# A minibinder on the loops of ureidoglycolate lyase

The surface this binder covered on Rhodobacter capsulatus ureidoglycolate lyase was almost all loop: prolines, glycines and aliphatic side chains, interspersed with polar and acidic groups. The 63-residue minibinder lay against it mainly through two helices. All structures here were computed, and their effects on binding were predicted rather than measured.

Target sequence: MERLMIEPLTAEAFAPFGDLIDVLGPPDRLINAGLCGRHHDLARLDFDAEGRAGISLFDAQARTLPHVLDLVERHPLGSQAFLPLDGVPFLVCVAEDADGVPVRFRAFLTAPGQGVNILRNCWHGVLAPIGAPGRYAVVDRIGPGANLQEYPLPVPLLVEG

Starting binder: MKFDLENMSLAQYYIAYYFAYAQGKITFAEARKYSREVQEAFRKGRKDGDLEAFRDRLAKILQ

In silico complex, binder last:
């Protein structure tokens, strides 16, 4: 089975696929008389004209490493942000697109408490908390029309690392 | 989860720090801080000295 190694999740590495949602470095602004640091506009949320943002809760079962990646999906009509409520690390597998086919797969694991936003129409694996079950707030599209494209991998990848 | 402190991946460090927090051995702020330090070392192509320091800290936490 072909291996896909987990790499460090940095803003630079993840930029083609999405955004990090975390309190990294100094805040952009202090508010509330200096008692709150605002980390402004971390996620490029993006929805079609007929969609709106909604918040859902995903209560996901634990997965383990190594992880078999045999399916990726994308949402052509909206971005999808994942915010851990319990702080559980989760696997983020993504791919570039070549004319409707996912290519050049990458794998990341979030640090405790770290969230991500996945850009509109970006290929990604399903939510996979690692080591423990986790609850996640998910900001994604509510609206009419088909918003799911799935791609079963002809040759599964073994994600490890 | 079992960890081989002599041969840990980045993912295993994240999971270990999460469990240490969940067991009350460190704070969530510490779990986040320690995880970021390990991530940065892995990003820079960490050296054997870095690995020993991370192992020793985790061993103390797990005592």
């Amino acid at each position: 089975m072909e291996r896909l190694m987990i790499e460090p999740l940095t803003a630079e590495a993840f930029a083609p696929f999405g955004d990090l949602i975390d309190v990294l470095g100094p805040p952009d602004r202090l508010i509330n008389a200096g008692l709150c640091g605002r980390h402004h506009d971390l996620a490029r949320l993006d929805f079609d004209a007929e969609g709106r943002a909604g918040i859902s809760l995903f209560d996901a079962q634990a997965r383990t490493l190594p992880h078999v990646l045999d399916l990726v999906e994308r949402h052509p009509l909206g971005s999808q942000a994942f915010l851990p409520l319990d702080g559980v690390p989760f696997l983020v597998c993504v791919a570039e697109d070549a004319d409707g086919v996912p290519v050049r797969f990458r794998a990341f694991l979030t640090a405790p408490g770290q969230g991500v936003n996945i850009l509109r129409n970006c290929w990604h694996g399903v939510l996979a908390p690692i080591g423990a079950p986790g609850r996640y707030a998910v900001v994604d599209r509510i609206g009419p029309g088909a918003n799911l494209q799935e791609y079963p991998l002809p040759v599964p990848l073994l994600v490890e690392g | 989860m079992k960890f081989d402190l002599e041969n840990m991946s980045l993912a295993q460090y994240y999971i270990a720090y999460y469990f240490a927090y969940a067991q009350g051995k460190i704070t969530f702020a510490e779990a986040r801080k320690y995880s970021r330090e390990v991530q940065e070392a892995f990003r820079k192509g960490r050296k054997d000295g870095d690995l020993e320091a991370f192992r020793d800290r985790l061993a103390k936490i797990l005592q």

Each mutant was made from the reference, the best design up to that point, and compared with it.

## 1. Phenylalanine 19 to glutamine

Changing phenylalanine 19 to glutamine, in the first helix, gave a mutant that ranked better and became the reference. The ring had rested on target Gly131, which glutamine only grazed. Elsewhere, binder Ser35 met target Pro112, and binder Arg36 formed a salt bridge with target Asp22, so the benefit may have arisen on the second helix.

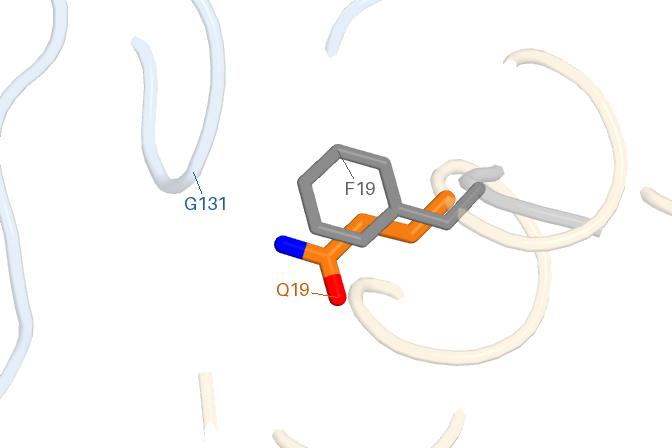
Phenylalanine 19 to glutamine beside target Gly131, with the old side chain gray, the new one orange and the target blue. Throughout, dashed lines are the polar contacts of just the one model drawn; the text counts only contacts that most of the models share.

## 2. Tyrosine 14 to leucine

Computed binding went up with tyrosine 14 to leucine, and the mutation was carried forward. On the first helix, tyrosine had spanned target Leu109 through Pro112, whereas leucine touched just Leu109 and Ala111. The smaller hydrophobe perhaps let the binder settle differently, since its Arg32 and Arg36 gained hydrogen bonds to the backbone of target Val23 and Pro112, respectively.

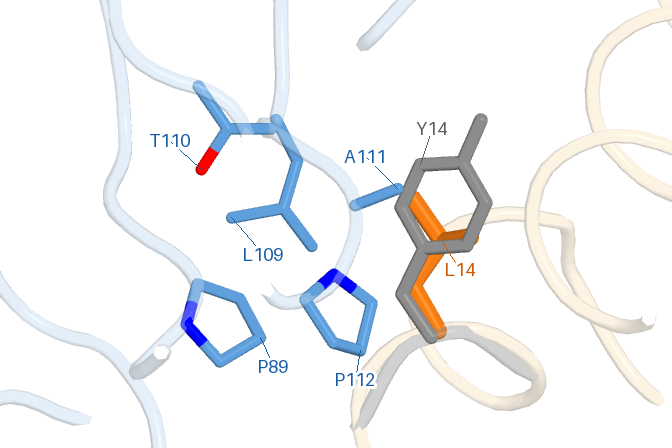
Tyrosine 14 to leucine, with target Pro89 and Leu109 through Pro112.

## 3. Alanine 11 to leucine

The alanine 11 to leucine mutant ranked far worse. Alanine had lightly brushed target Ile6, Leu65, Leu109 and Gly161; with leucine, the binder could not be placed reliably. Those light contacts probably marked a space too tight for a larger side chain.

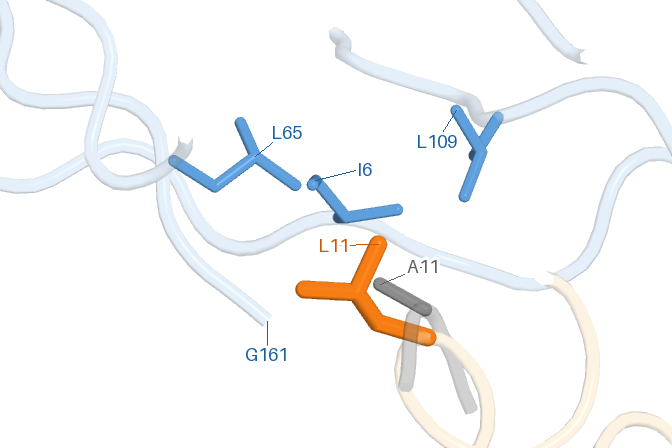
Alanine 11 to leucine among target Ile6, Leu65, Leu109 and Gly161.

## 4. Phenylalanine 28 to threonine

Mutating phenylalanine 28 to threonine made the design less likely to bind, by the model. This second-helix ring had covered target Gly87, Pro112 and Gly113, while threonine found no lasting partner. Glycines leave backbone exposed, and a broad ring presumably covered it better than a short polar group could.

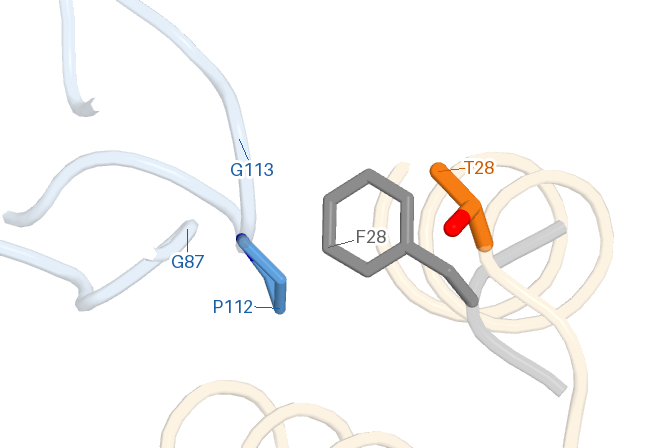
Phenylalanine 28 to threonine, with target Gly87, Pro112 and Gly113.

## 5. Glutamine 19 to leucine

With glutamine 19 to leucine, computed binding went down. Both residues merely skimmed target Gly131, so local contacts did not explain it. Farther away, binder Tyr18 and Arg32 lost their polar links to the target. Glutamine had now outranked two hydrophobes, suggesting a preference for polarity here.

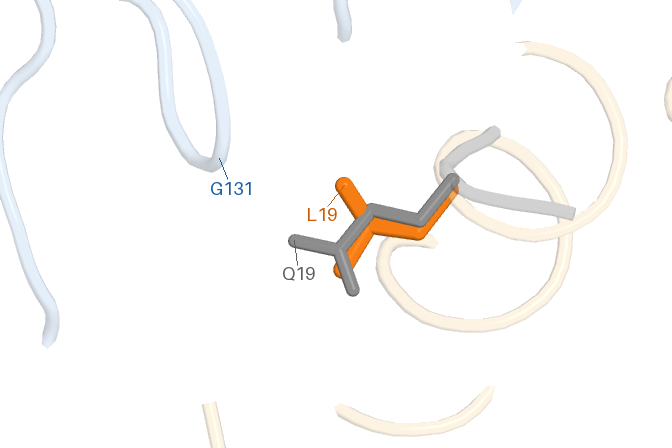
Glutamine 19 to leucine near target Gly131.

## 6. Leucine 14 to arginine

Changing leucine 14 to arginine sent computed binding sharply down. Arginine hydrogen-bonded to the backbone of target Leu109 and lay against Thr110 and Ala111, but gave up leucine's packing on Leu109. Binder Arg36 also lost its salt bridge. Burying a charge on this largely nonpolar patch likely cost more than the hydrogen bond repaid.

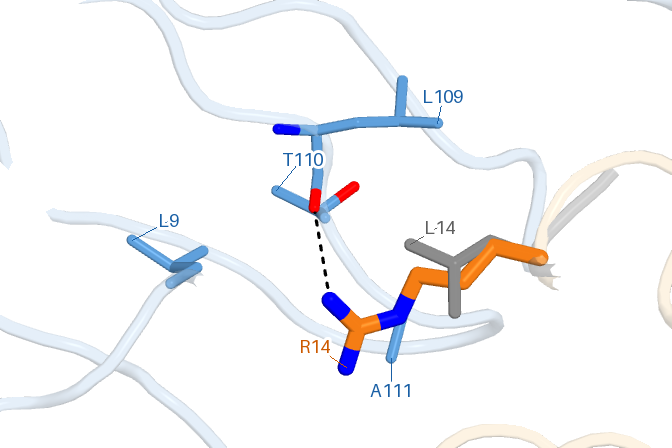
Leucine 14 to arginine, with target Leu9, Leu109, Thr110 and Ala111.

## 7. Serine 9 to tyrosine

By the model, serine 9 to tyrosine left the design much less likely to bind. Serine, in a binder loop, had hydrogen-bonded to the backbone of Gly161, the target's last residue. The mutant had no dependable placement, possibly because tyrosine's hydroxyl lay too far out to replace serine's.

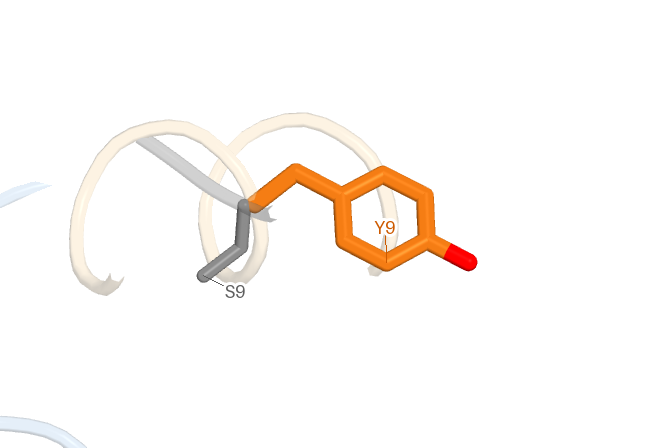
Serine 9 to tyrosine, with the old binder laid onto the new pose.

## 8. Phenylalanine 28 to alanine

Trimming phenylalanine 28 to alanine produced a mutant that ranked worse. The position lost its hold on target Gly87, Pro112 and Gly113, and binder Tyr18 and Arg32 lost their polar contacts. Threonine had done the same, which pointed to the missing ring as the common cause.

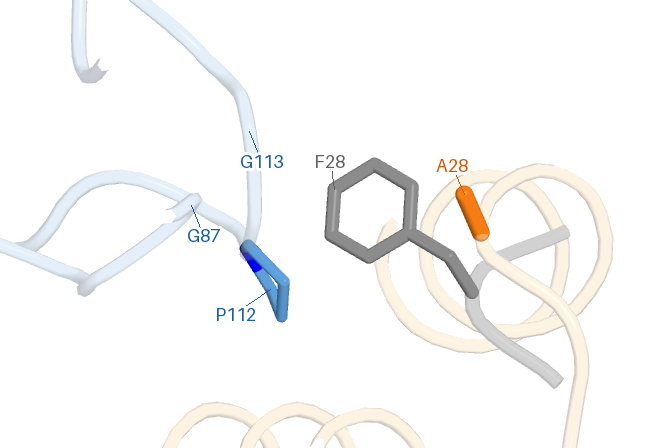
Phenylalanine 28 to alanine beside target Gly87, Pro112 and Gly113.

## 9. Arginine 43 to phenylalanine

Computed binding held about level with arginine 43 to phenylalanine, so the reference stayed. The ring, on the second helix, kept arginine's contacts with target Pro8 and Thr10 and added Glu12. Neither the charge nor the extra packing seemed to matter much.

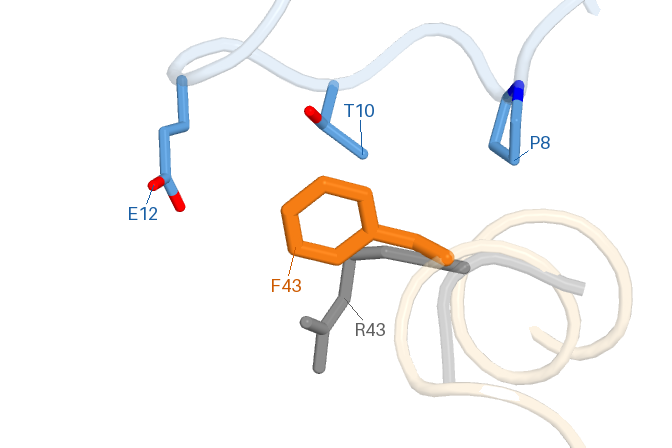
Arginine 43 to phenylalanine, with target Pro8, Thr10 and Glu12.

## 10. Tyrosine 18 to valine

The mutant carrying tyrosine 18 to valine ranked far worse. From the first helix, tyrosine had nestled against target Gly87, Val88, Pro89 and Pro112 and hydrogen-bonded to the backbone of Asp86. No convincing complex emerged with valine, plausibly because it had neither the ring's reach nor the hydroxyl.

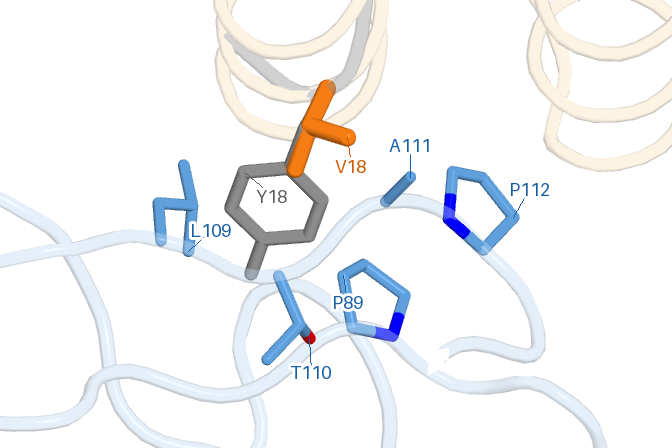
Tyrosine 18 to valine, with the old binder laid onto the new pose near target Pro89 and Leu109 through Pro112.

## 11. Leucine 14 to methionine

Changing leucine 14 to methionine lowered computed binding. Methionine still touched target Leu109 and Ala111, but binder Arg32 and Arg36 lost the hydrogen bonds that had arrived with leucine. Taken with tyrosine and arginine, this suggested that the site favored a compact, branched hydrophobe.

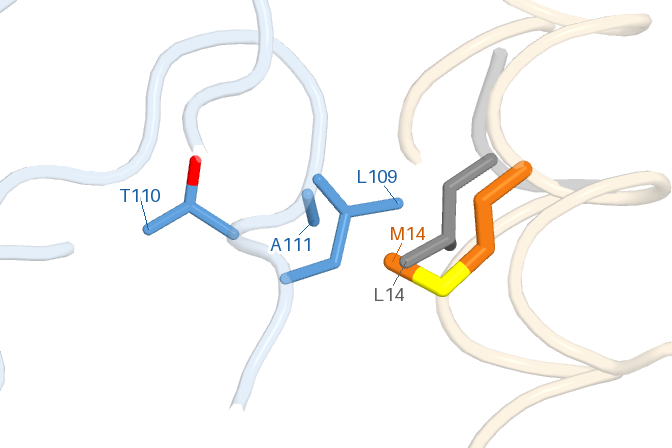
Leucine 14 to methionine against target Leu109, Thr110 and Ala111.

## 12. Arginine 36 to leucine

The arginine 36 to leucine mutant ranked about the same and was not kept. Leucine leaned on target Leu24, giving up the salt bridge to Asp22 and contacts with Pro112 and Gln114. Binder Arg32 took over hydrogen bonding to the backbone of target Pro112, which may have offset the loss.

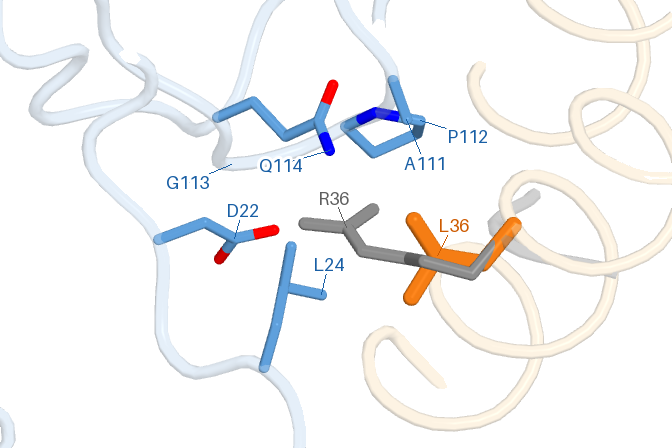
Arginine 36 to leucine, with target Asp22, Leu24, Pro112 and Gln114.

## 13. Glutamine 39 to methionine

After glutamine 39 to methionine, predicted binding was essentially unchanged, and the reference stood. This second-helix position traded a hydrogen bond with target Gln114 for packing against target Pro8 and Leu9, apparently an even exchange.

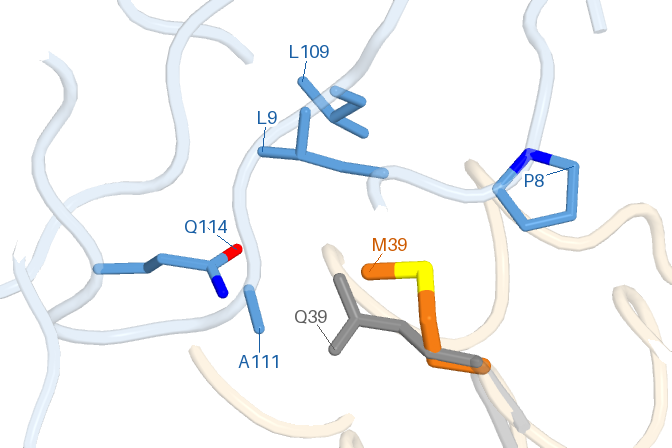
Glutamine 39 to methionine near target Pro8, Leu9 and Gln114.

## 14. Arginine 32 to tryptophan

Computed binding fell steeply with arginine 32 to tryptophan. The ring contacted target Asp22, Leu24, Ala111 and Gln114, but arginine's salt bridge to Asp22 and hydrogen bond to the Val23 backbone were gone. Binder Arg36 lost its bridge too. Packing seemed a poor substitute for pairing that acidic group.

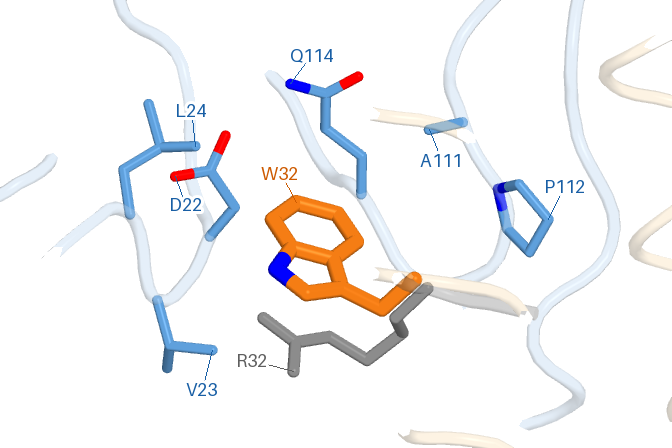
Arginine 32 to tryptophan among target Asp22, Val23, Leu24, Ala111 and Gln114.

## 15. Glutamine 39 to alanine and arginine 43 to alanine

Together, glutamine 39 to alanine and arginine 43 to alanine ranked slightly better, and this mutant became the reference. Position 39 lost its hydrogen bond to target Gln114 and only grazed Pro8; position 43 kept target Pro8 but released Thr10. These losses did not explain the small gain, and neither mutation could be credited alone.

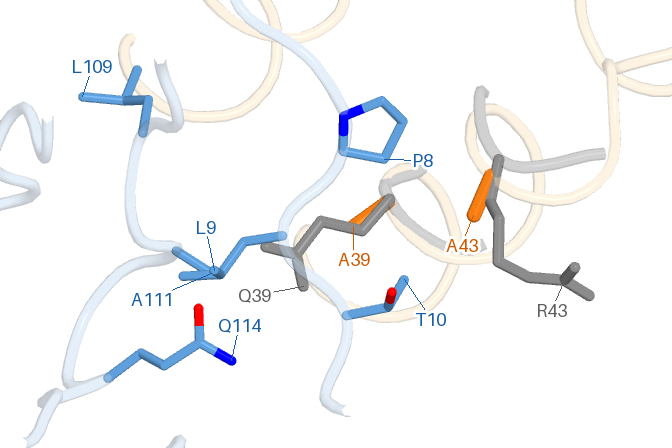
Glutamine 39 and arginine 43 to alanine, with target Pro8, Thr10 and Gln114.

## 16. Arginine 36 to tyrosine

Mutating arginine 36 to tyrosine made binding slightly less likely, by the model. Tyrosine lay against target Asp22, Leu24 and Ala111 without arginine's salt bridge or hydrogen bond. Binder Arg32 also lost its links to target Asp22 and Val23, perhaps explaining why tyrosine carried a small cost where leucine had not.

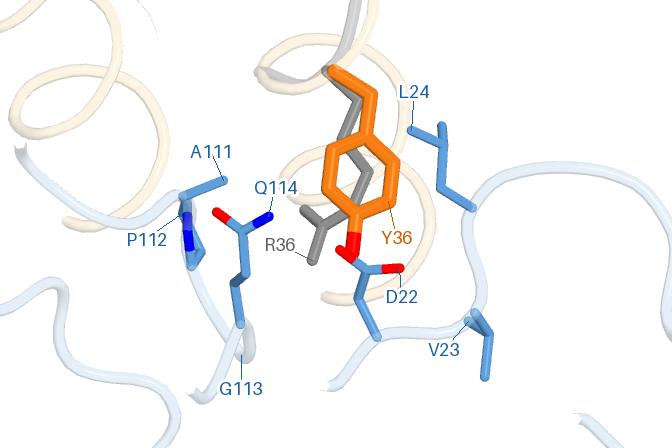
Arginine 36 to tyrosine beside target Asp22, Val23, Leu24 and Ala111.

## 17. Isoleucine 15 to phenylalanine

With isoleucine 15 to phenylalanine, the design ranked far worse. Isoleucine had reached from the first helix to target Leu109 and Ile130; the ring sat on Ile130 and Gly131 instead. Binder Leu14, Tyr18 and Arg32 all lost contacts, as though the added bulk had unseated the helices.

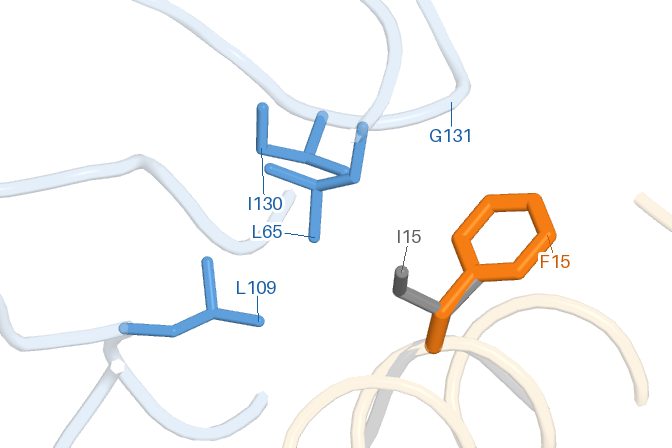
Isoleucine 15 to phenylalanine, with target Leu65, Leu109, Ile130 and Gly131.

## What the predictions favored

The best design was mutant 15, which ranked far better than the start and had a confidently predicted interface. It carried tyrosine 14 to leucine, phenylalanine 19 to glutamine, glutamine 39 to alanine and arginine 43 to alanine.

Final binder: MKFDLENMSLAQYLIAYYQAYAQGKITFAEARKYSREVAEAFAKGRKDGDLEAFRDRLAKILQ

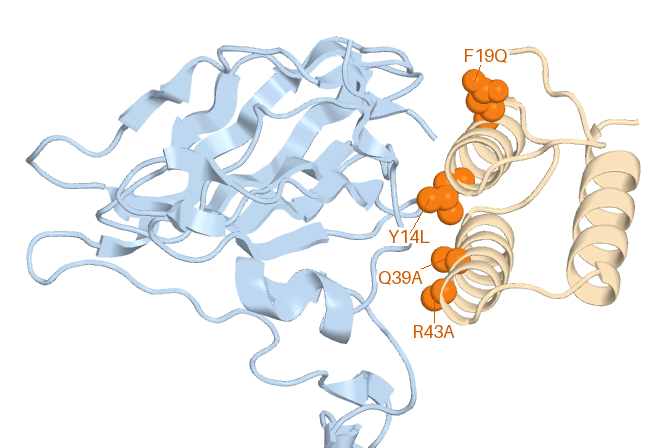
The final complex, with the target pale blue, the binder pale orange and the mutated side chains as orange spheres.

The predictions favored closely fitted aliphatic residues, binder Leu14 and Ile15, over target Leu109, Ala111 and Ile130, and aromatic rings, binder Tyr18 and Phe28, over the glycine- and proline-rich loops. They also favored polar anchors: binder Arg32 at target Asp22 and Val23, and binder Ser9 at the target's C-terminus. Binder position 11 did best small and position 19 polar, while 36, 39 and 43 were more forgiving.

The changes to avoid, by the model, were extra bulk at binder positions 9, 11 and 15, a long or charged side chain at 14, removal of the rings at 18 and 28, and trading the charge at 32 for packing.